Biochemist: What surface does the binder cover on this Roseobacteraceae thioesterase? Here are the starting sequences.

Target: MHGHMHNAAYLSYFEGAISDFLRQVGLSSEFAPDGAFVYHVRKAGVTFEAPTRYEDKIQIFCAPGHLGRSSLRFDGRFLGADGDLRATADVVWICVDRSTGTPCNLPDIVRDGLAPYLTASGPS

Binder: MIEKIIEELLEKAAEKGRYKAKYKIKGNKVLIIVLSRKKDNRYDLEVYLQFDENKDVGFMLREFRNLSREEAIRALRRVLRKYLGQ

Here is the predicted structure of the unmutated complex.
């Protein structure tokens, strides 16, 4: 199989897309690495729907999928040039208080800022 | 103009099975419609918003599955009016 894109590459692209999403919605500063809250990856997954070569042009679309007490999930889709679905991804982050090192509630600004972008799958 | 776009999307989806169309909108954003023609004359509709025409990242806005042709027309009209009719 020529140039098959590795699982780690998908997740790296998705993490970049999440960063762009957060910037686009005005929440980047809430996820700064030196802030009071640290976001740890609790879980990450990729489902391969079709082969993707490394050189292929891929578009990445994401949205928050779930807002829990201390957790949030981002869902993503990787589309090829013709709109064909190449992969889906999901990543769960846990909000951790930097000073205590333990999970804590999502800050209200994060919860309120992401809530409008929650999307339901299969609305038919 | 919107009705012509709907007719073209349905025609292309019927011809190709799955069709992606792009519509540049204000702020250099791009509306992306993916329309798929399924068995039994059913349709799936996916709607995305690309943040900038020069970036390959955007929002997942809406997904409609297993629509009748009339449901697909109504969903397309609603989406296109929202993003192209303003």
């Amino acid at each position: 199989m020529h140039g098959h894109m590795h699982n780690a590459a998908y997740l790296s692209y998705f993490e970049g897309a999440i960063s762009d999403f957060l910037r686009q919605v005005g929440l980047s500063s809430e996820f700064a690495p030196d802030g009071a809250f640290v976001y740890h990856v609790r879980k990450a997954g990729v489902t391969f729907e079709a082969p993707t070569r490394y050189e292929d042009k891929i578009q990445i679309f994401c949205a928050p999928g779930h807002l829990g007490r201390s957790s949030l999930r981002f869902d993503g889709r990787f589309l090829g040039a013709d709109g064909d679905l190449r992969a889906t991804a999901d990543v769960v982050w846990i909000c951790v208080d930097r000073s205590t090192g333990t999970p804590c509630n999502l800050p209200d600004i994060v919860r309120d800022g992401l809530a409008p972008y929650l999307t339901a799958s299969g609305p038919s | 103009m919107i009705e012509k776009i709907i007719e073209e999307l349905l025609e292309k989806a019927a011809e190709k099975g799955r069709y992606k169309a792009k519509y540049k909108i204000k702020g250099n954003k791009v509306l992306i419609i993916v329309l798929s023609r399924k068995k039994d004359n059913r349709y799936d509709l996916e709607v995305y918003l690309q943040f900038d025409e020069n970036k390959d990242v955007g929002f997942m806005l809406r997904e409609f599955r297993n629509l009748s042709r009339e449901e697909a027309i109504r969903a397309l009209r609603r989406v296109l009016r929202k993003y192209l009719g303003q």

Structural biologist: It covers the edge and face of a target sheet, including Gln59, Phe61, Arg77 and Leu79, plus the loop around Gly83 and a helical patch bearing Asp20, Phe21 and Gln24. The binder's fourth strand pairs with the backbone of target Ile60 and Cys62. All structures and binding changes here are computed, with no measurement to confirm them.

Biochemist: What does the binder swap Phe51→Tyr do?

Structural biologist: It is predicted to be neutral, so Phe stays. This loop residue rests against target Asp20, Phe21 and Gln24. Tyrosine keeps Asp20 and Gln24 but loses Phe21, and its hydroxyl brings no evident gain.

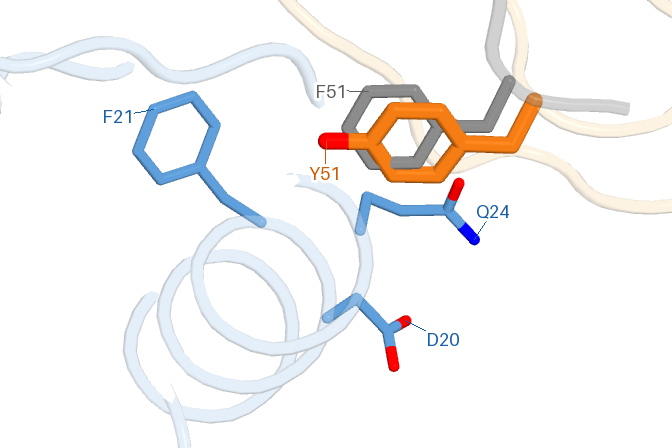
Phe51→Tyr beside target Asp20, Phe21 and Gln24, with the old side chain gray, the new one orange and target residues blue. The close-ups each come from a single predicted structure, whose polar contacts are dashed; some don't hold up in repeat predictions, and the text doesn't count them.

Biochemist: And Asp56→Lys, in the same loop?

Structural biologist: The modelled interface deteriorates. The backbone hydrogen bond to target Ile60 survives, but contact with target Gln59 goes, and binder Phe51 leaves target Asp20. A positive charge may be unwelcome so near the target's Lys57.

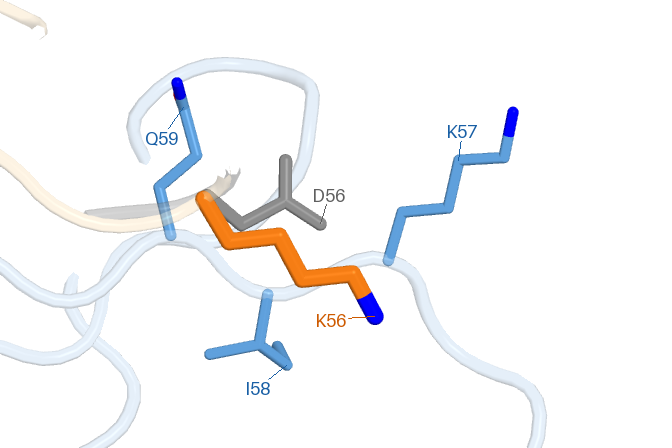
Asp56→Lys with target Lys57, Ile58 and Gln59.

Biochemist: How does Met60→Ile fare?

Structural biologist: It is predicted to be beneficial, and this mutant becomes the best design so far. On the pairing strand, isoleucine keeps methionine's contacts with target Phe61, Cys62, Ala63 and Arg77, trading Asp75 for Thr119. Beta-branched residues favor strands, so it may steady the backbone bonding to Cys62.

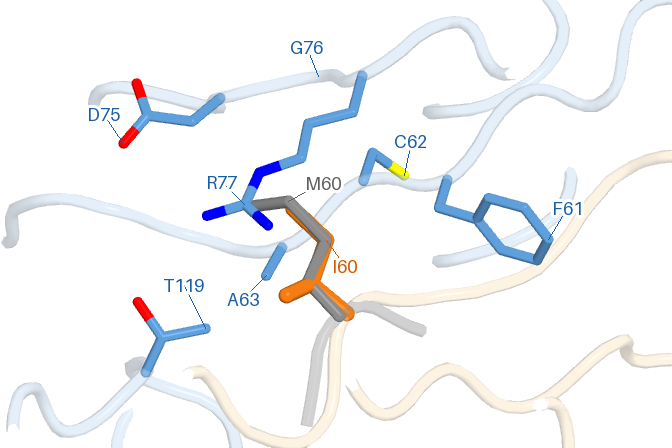
Met60→Ile among target Phe61, Cys62, Ala63, Asp75, Arg77 and Thr119.

Biochemist: What about Asp56→Lys on that new background?

Structural biologist: Again the prediction is deleterious. Lysine holds the backbone bond to target Ile60 and gives up target Gln59, as before, which suggests a local problem independent of the binder's residue 60.

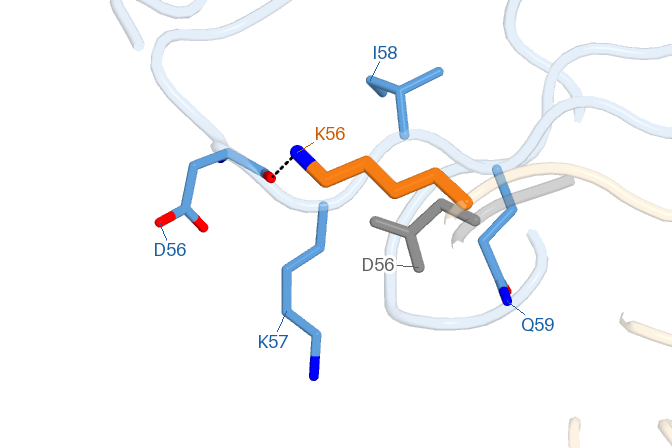
Asp56→Lys near target Asp56, Lys57, Ile58 and Gln59.

Biochemist: What happens with Tyr48→Glu?

Structural biologist: The modelled interface deteriorates sharply. From the third strand, tyrosine lies over target Phe61, Arg77 and Leu79 and hydrogen-bonds to that arginine. The mutant cannot be placed reliably, so its contacts are unknown, but a charge probably substitutes poorly for a ring on this largely nonpolar patch.

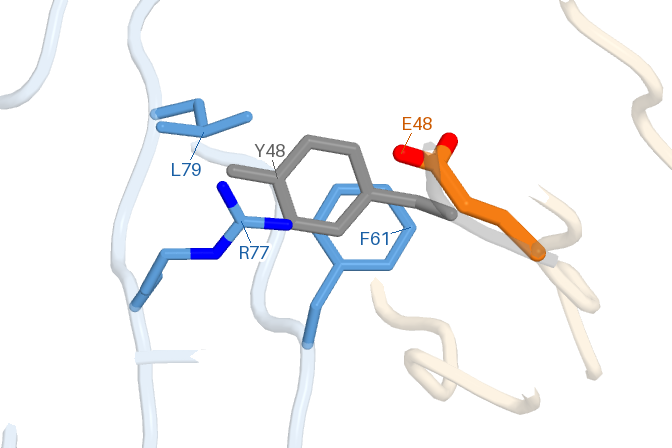
Tyr48→Glu with target Phe61, Arg77 and Leu79.

Biochemist: And Phe51→Leu together with Arg62→Met?

Structural biologist: The pair is predicted to be deleterious. Leucine retains target Gln24 but no longer reaches Asp20 or Phe21. Binder residue 62 only grazes the target's tail either way. The lost ring is the likelier cause, though neither swap is isolated.

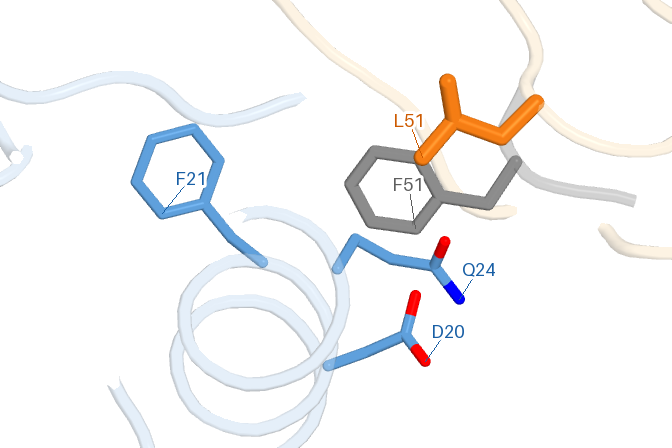
Phe51→Leu beside target Asp20, Phe21 and Gln24.

Biochemist: What of Leu61→Gln, on the fourth strand?

Structural biologist: The modelled interface deteriorates. Neither side chain touches the target consistently, so direct contacts don't explain it. Leucine might support the binder's own fold.

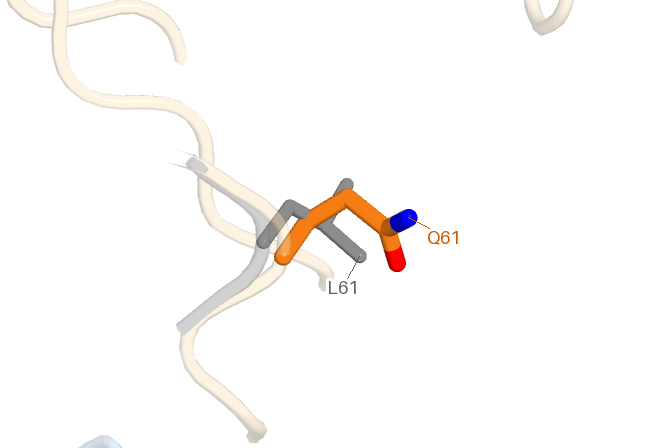
Leu61→Gln, with no target residue close enough to draw.

Biochemist: Suppose we combine Gln50→His and Asp56→Thr?

Structural biologist: That is predicted to be strongly deleterious. On the third strand, histidine abandons glutamine's hydrogen bond to target Gln59 and leans on Phe61 instead. Threonine keeps the backbone bond to target Ile60 but also loses Gln59. Leaving that glutamine without these partners may be the cost, though the blame can't be divided.

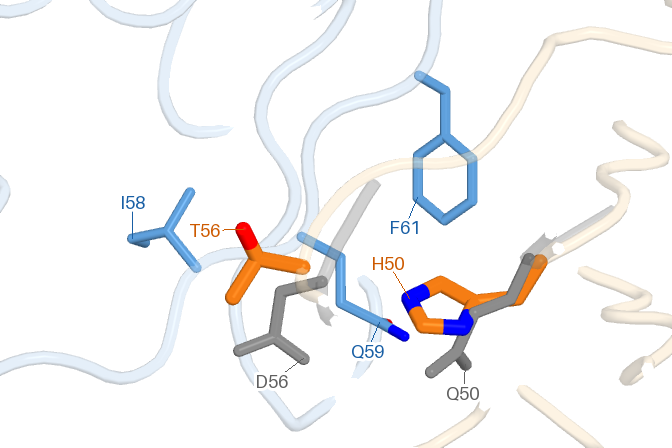
Gln50→His and Asp56→Thr with target Ile58, Gln59 and Phe61.

Biochemist: How about Ile32→Gly?

Structural biologist: Here the modelled interface deteriorates. Isoleucine reaches from the second strand to target Phe61, and glycine has no side chain to offer. Its flexibility could also loosen the binder's sheet.

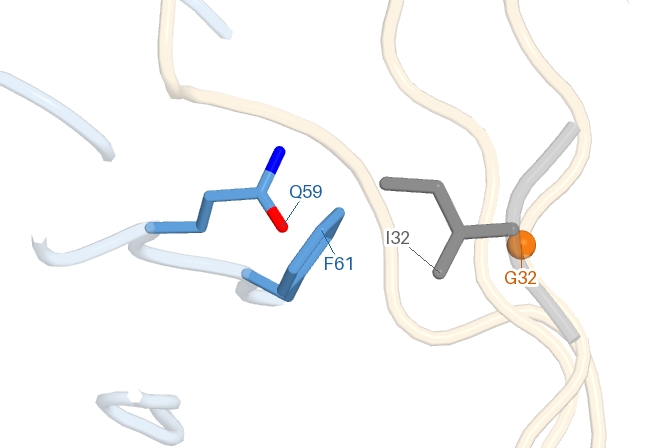
Ile32→Gly near target Gln59 and Phe61.

Biochemist: What comes of Lys20→Met with Phe59→Met?

Structural biologist: The modelled interface improves greatly, making this the best design so far. On the first strand, Met20 stays against target Asp82 and Gly83 but lacks lysine's hydrogen bonds to Gln59 and the Ala81 backbone. Binder Lys22 now bonds to that glutamine. Binder Met59 meets target Phe21 and Tyr117, as phenylalanine does, and its flexible chain may fit them better. Neither swap can be credited alone.

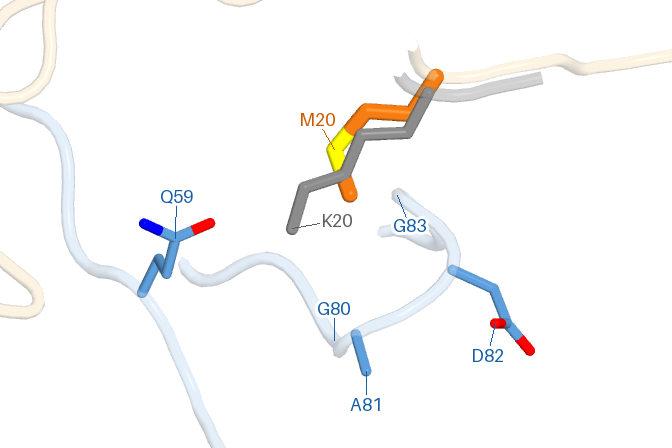
Lys20→Met with target Gln59, Ala81, Asp82 and Gly83.

Biochemist: And the reversal Met20→Lys, alongside Lys29→Pro?

Structural biologist: Together they are predicted to be neutral and aren't kept. Lys20 regains its bonds to target Gln59 and Ala81, while binder Lys22 loses Gln59. Proline removes the second strand's hydrogen bond to target Gln24. This hints that binder Met59 underlies the earlier gain, but the proline clouds the comparison.

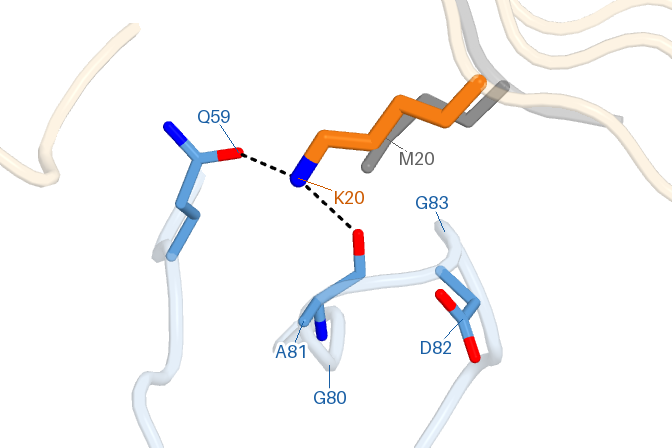
Met20→Lys with target Gln59, Ala81, Asp82 and Gly83.

Biochemist: What do Tyr48→His and Leu49→Phe do?

Structural biologist: The modelled interface deteriorates badly. Histidine still touches target Phe61 and hydrogen-bonds to Arg77, but loses the close packing with Arg77 and Leu79. Binder residue 49 merely brushes Phe61 in both forms. The smaller, more polar ring may cover too little, although the added phenylalanine could also disturb the fold.

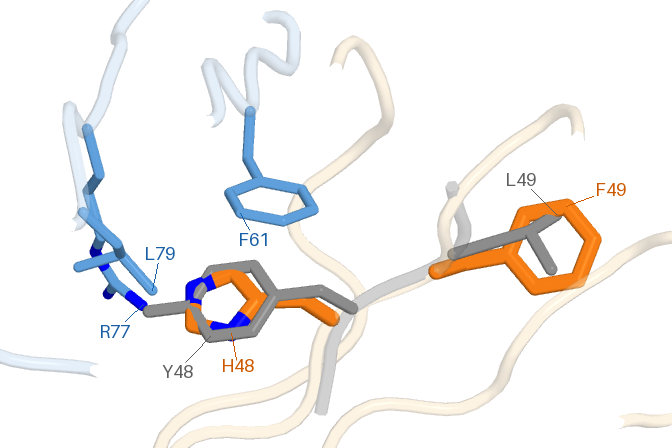
Tyr48→His and Leu49→Phe by target Phe61, Arg77 and Leu79.

Biochemist: And Ile32→Val plus Val57→Ile?

Structural biologist: The predicted effect is neutral, so neither is adopted. Val32 scarcely reaches target Phe61, while binder Ile57, on the fourth strand, touches target Ala17 and Asp20 just as valine does. Binder Gln50 loses its bond to target Gln59. These similar branched side chains seem tolerated, at least together.

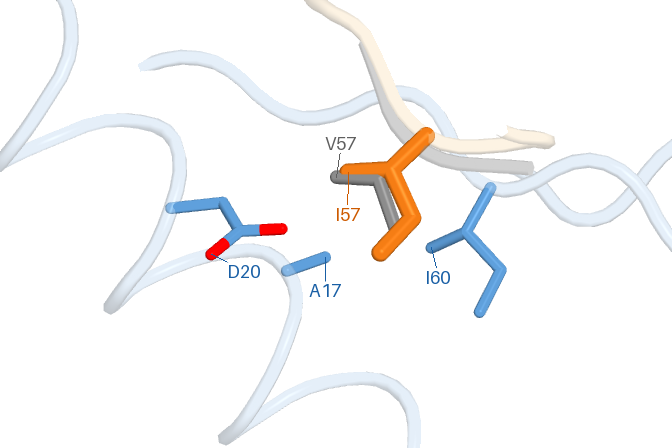
Val57→Ile beside target Ala17, Asp20 and Ile60.

Biochemist: How does Gln50→Asn with Gly58→Leu turn out?

Structural biologist: It is predicted to be highly deleterious. The shorter asparagine misses target Gln59. Leucine keeps glycine's backbone bonds to target Ile60 and Cys62 and adds contact with Phe61, but binder Ile60 loses its backbone bond to Cys62. The extra bulk may distort the strand pairing, though either swap could contribute.

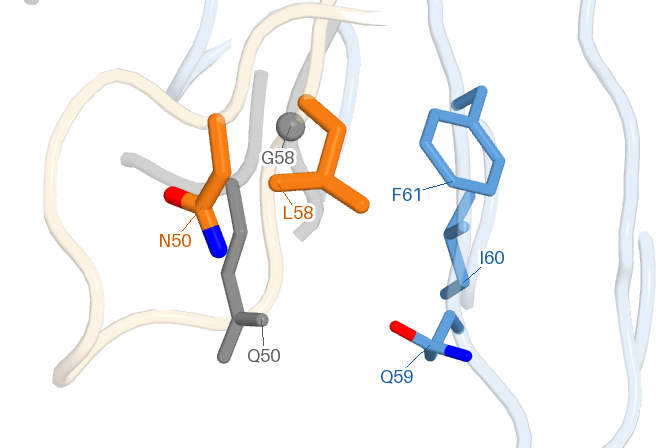
Gln50→Asn and Gly58→Leu with target Gln59, Ile60 and Phe61.

Biochemist: What about Tyr48→Phe and Phe51→Tyr?

Structural biologist: The modelled interface improves, and both enter the best design so far. Phe48 still covers target Phe61, Arg77 and Leu79, despite losing the hydrogen bond to Arg77, and binder Glu46 loses its salt bridge there too. Tyr51 keeps target Asp20, Phe21 and Gln24. Its earlier neutral prediction points toward the less polar Phe48 as the cause, but that was on another background.

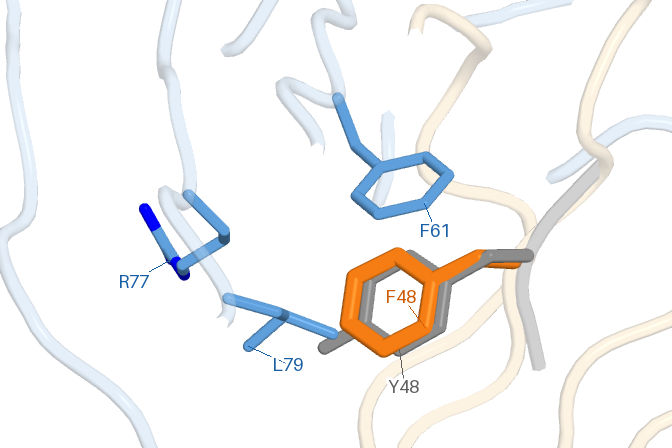
Tyr48→Phe over target Phe61, Arg77 and Leu79.

Biochemist: And Met20→Val with Phe48→Asp?

Structural biologist: This mutant is predicted to be deleterious. Valine keeps target Gly83 but loses Asp82. Aspartate still touches target Phe61 and forms a salt bridge to Arg77, as does binder Glu46, yet Leu79 is uncovered. Charge pairing apparently fails to repay the packing lost across both swaps.

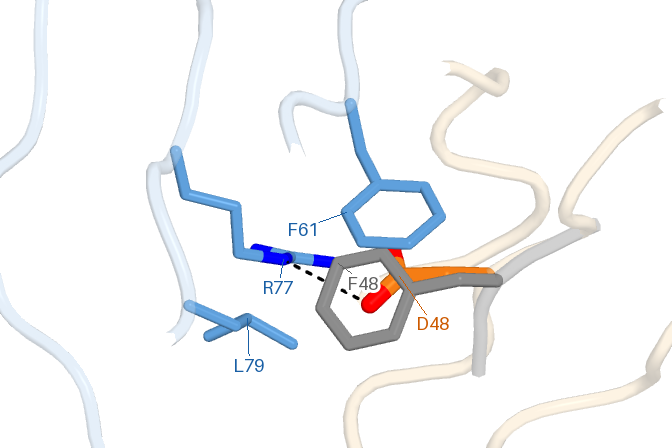
Phe48→Asp with target Phe61, Arg77 and Leu79.

Biochemist: What is the result of Lys22→Leu and Ile60→Glu?

Structural biologist: The modelled interface deteriorates severely. Leucine cannot make lysine's hydrogen bond to target Gln59. Glutamate gains a salt bridge with target Arg77 and keeps Thr119 and the backbone bond, but sheds the packing against Phe61, Cys62 and Ala63. Either loss could be responsible.

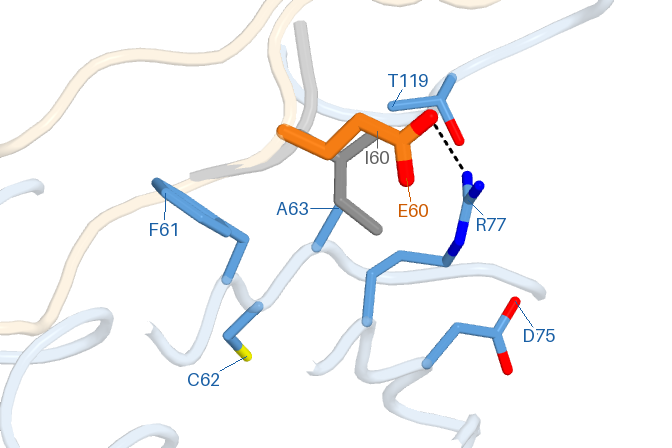
Ile60→Glu among target Phe61, Cys62, Ala63, Arg77 and Thr119.

Biochemist: Which design is best overall?

Structural biologist: The one carrying Lys20→Met, Tyr48→Phe, Phe51→Tyr, Phe59→Met and Met60→Ile. It is predicted to bind far better than the start, with a confidently modelled interface.

Final binder: MIEKIIEELLEKAAEKGRYMAKYKIKGNKVLIIVLSRKKDNRYDLEVFLQYDENKDVGMILREFRNLSREEAIRALRRVLRKYLGQ

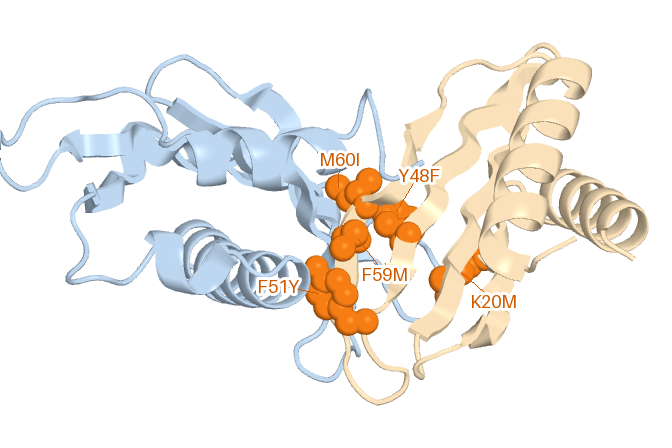
The final complex, target pale blue and binder pale orange, with side chains that differ from the start as orange spheres.

Biochemist: So what does this target want from a binder?

Structural biologist: The predictions favor a strand paired with target Ile60 and Cys62, with glycine at binder position 58 and isoleucine at 60. Around target Phe61, they favor a large, nonpolar ring at binder 48, also covering Arg77 and Leu79, and a branched hydrophobic residue at 32. Target Phe21 and its neighbors suit an aromatic at binder 51 and probably methionine at 59. Near target Gln59, the favored design keeps the polar binder residues Lys22, Gln50 and Asp56.

The predictions argue against lysine at binder 56, glutamine at 61 and glycine at 32. Less certainly, since the swaps come in pairs, they disfavor bulk at 58 and trading nonpolar packing at 48 or 60 for a salt bridge to target Arg77.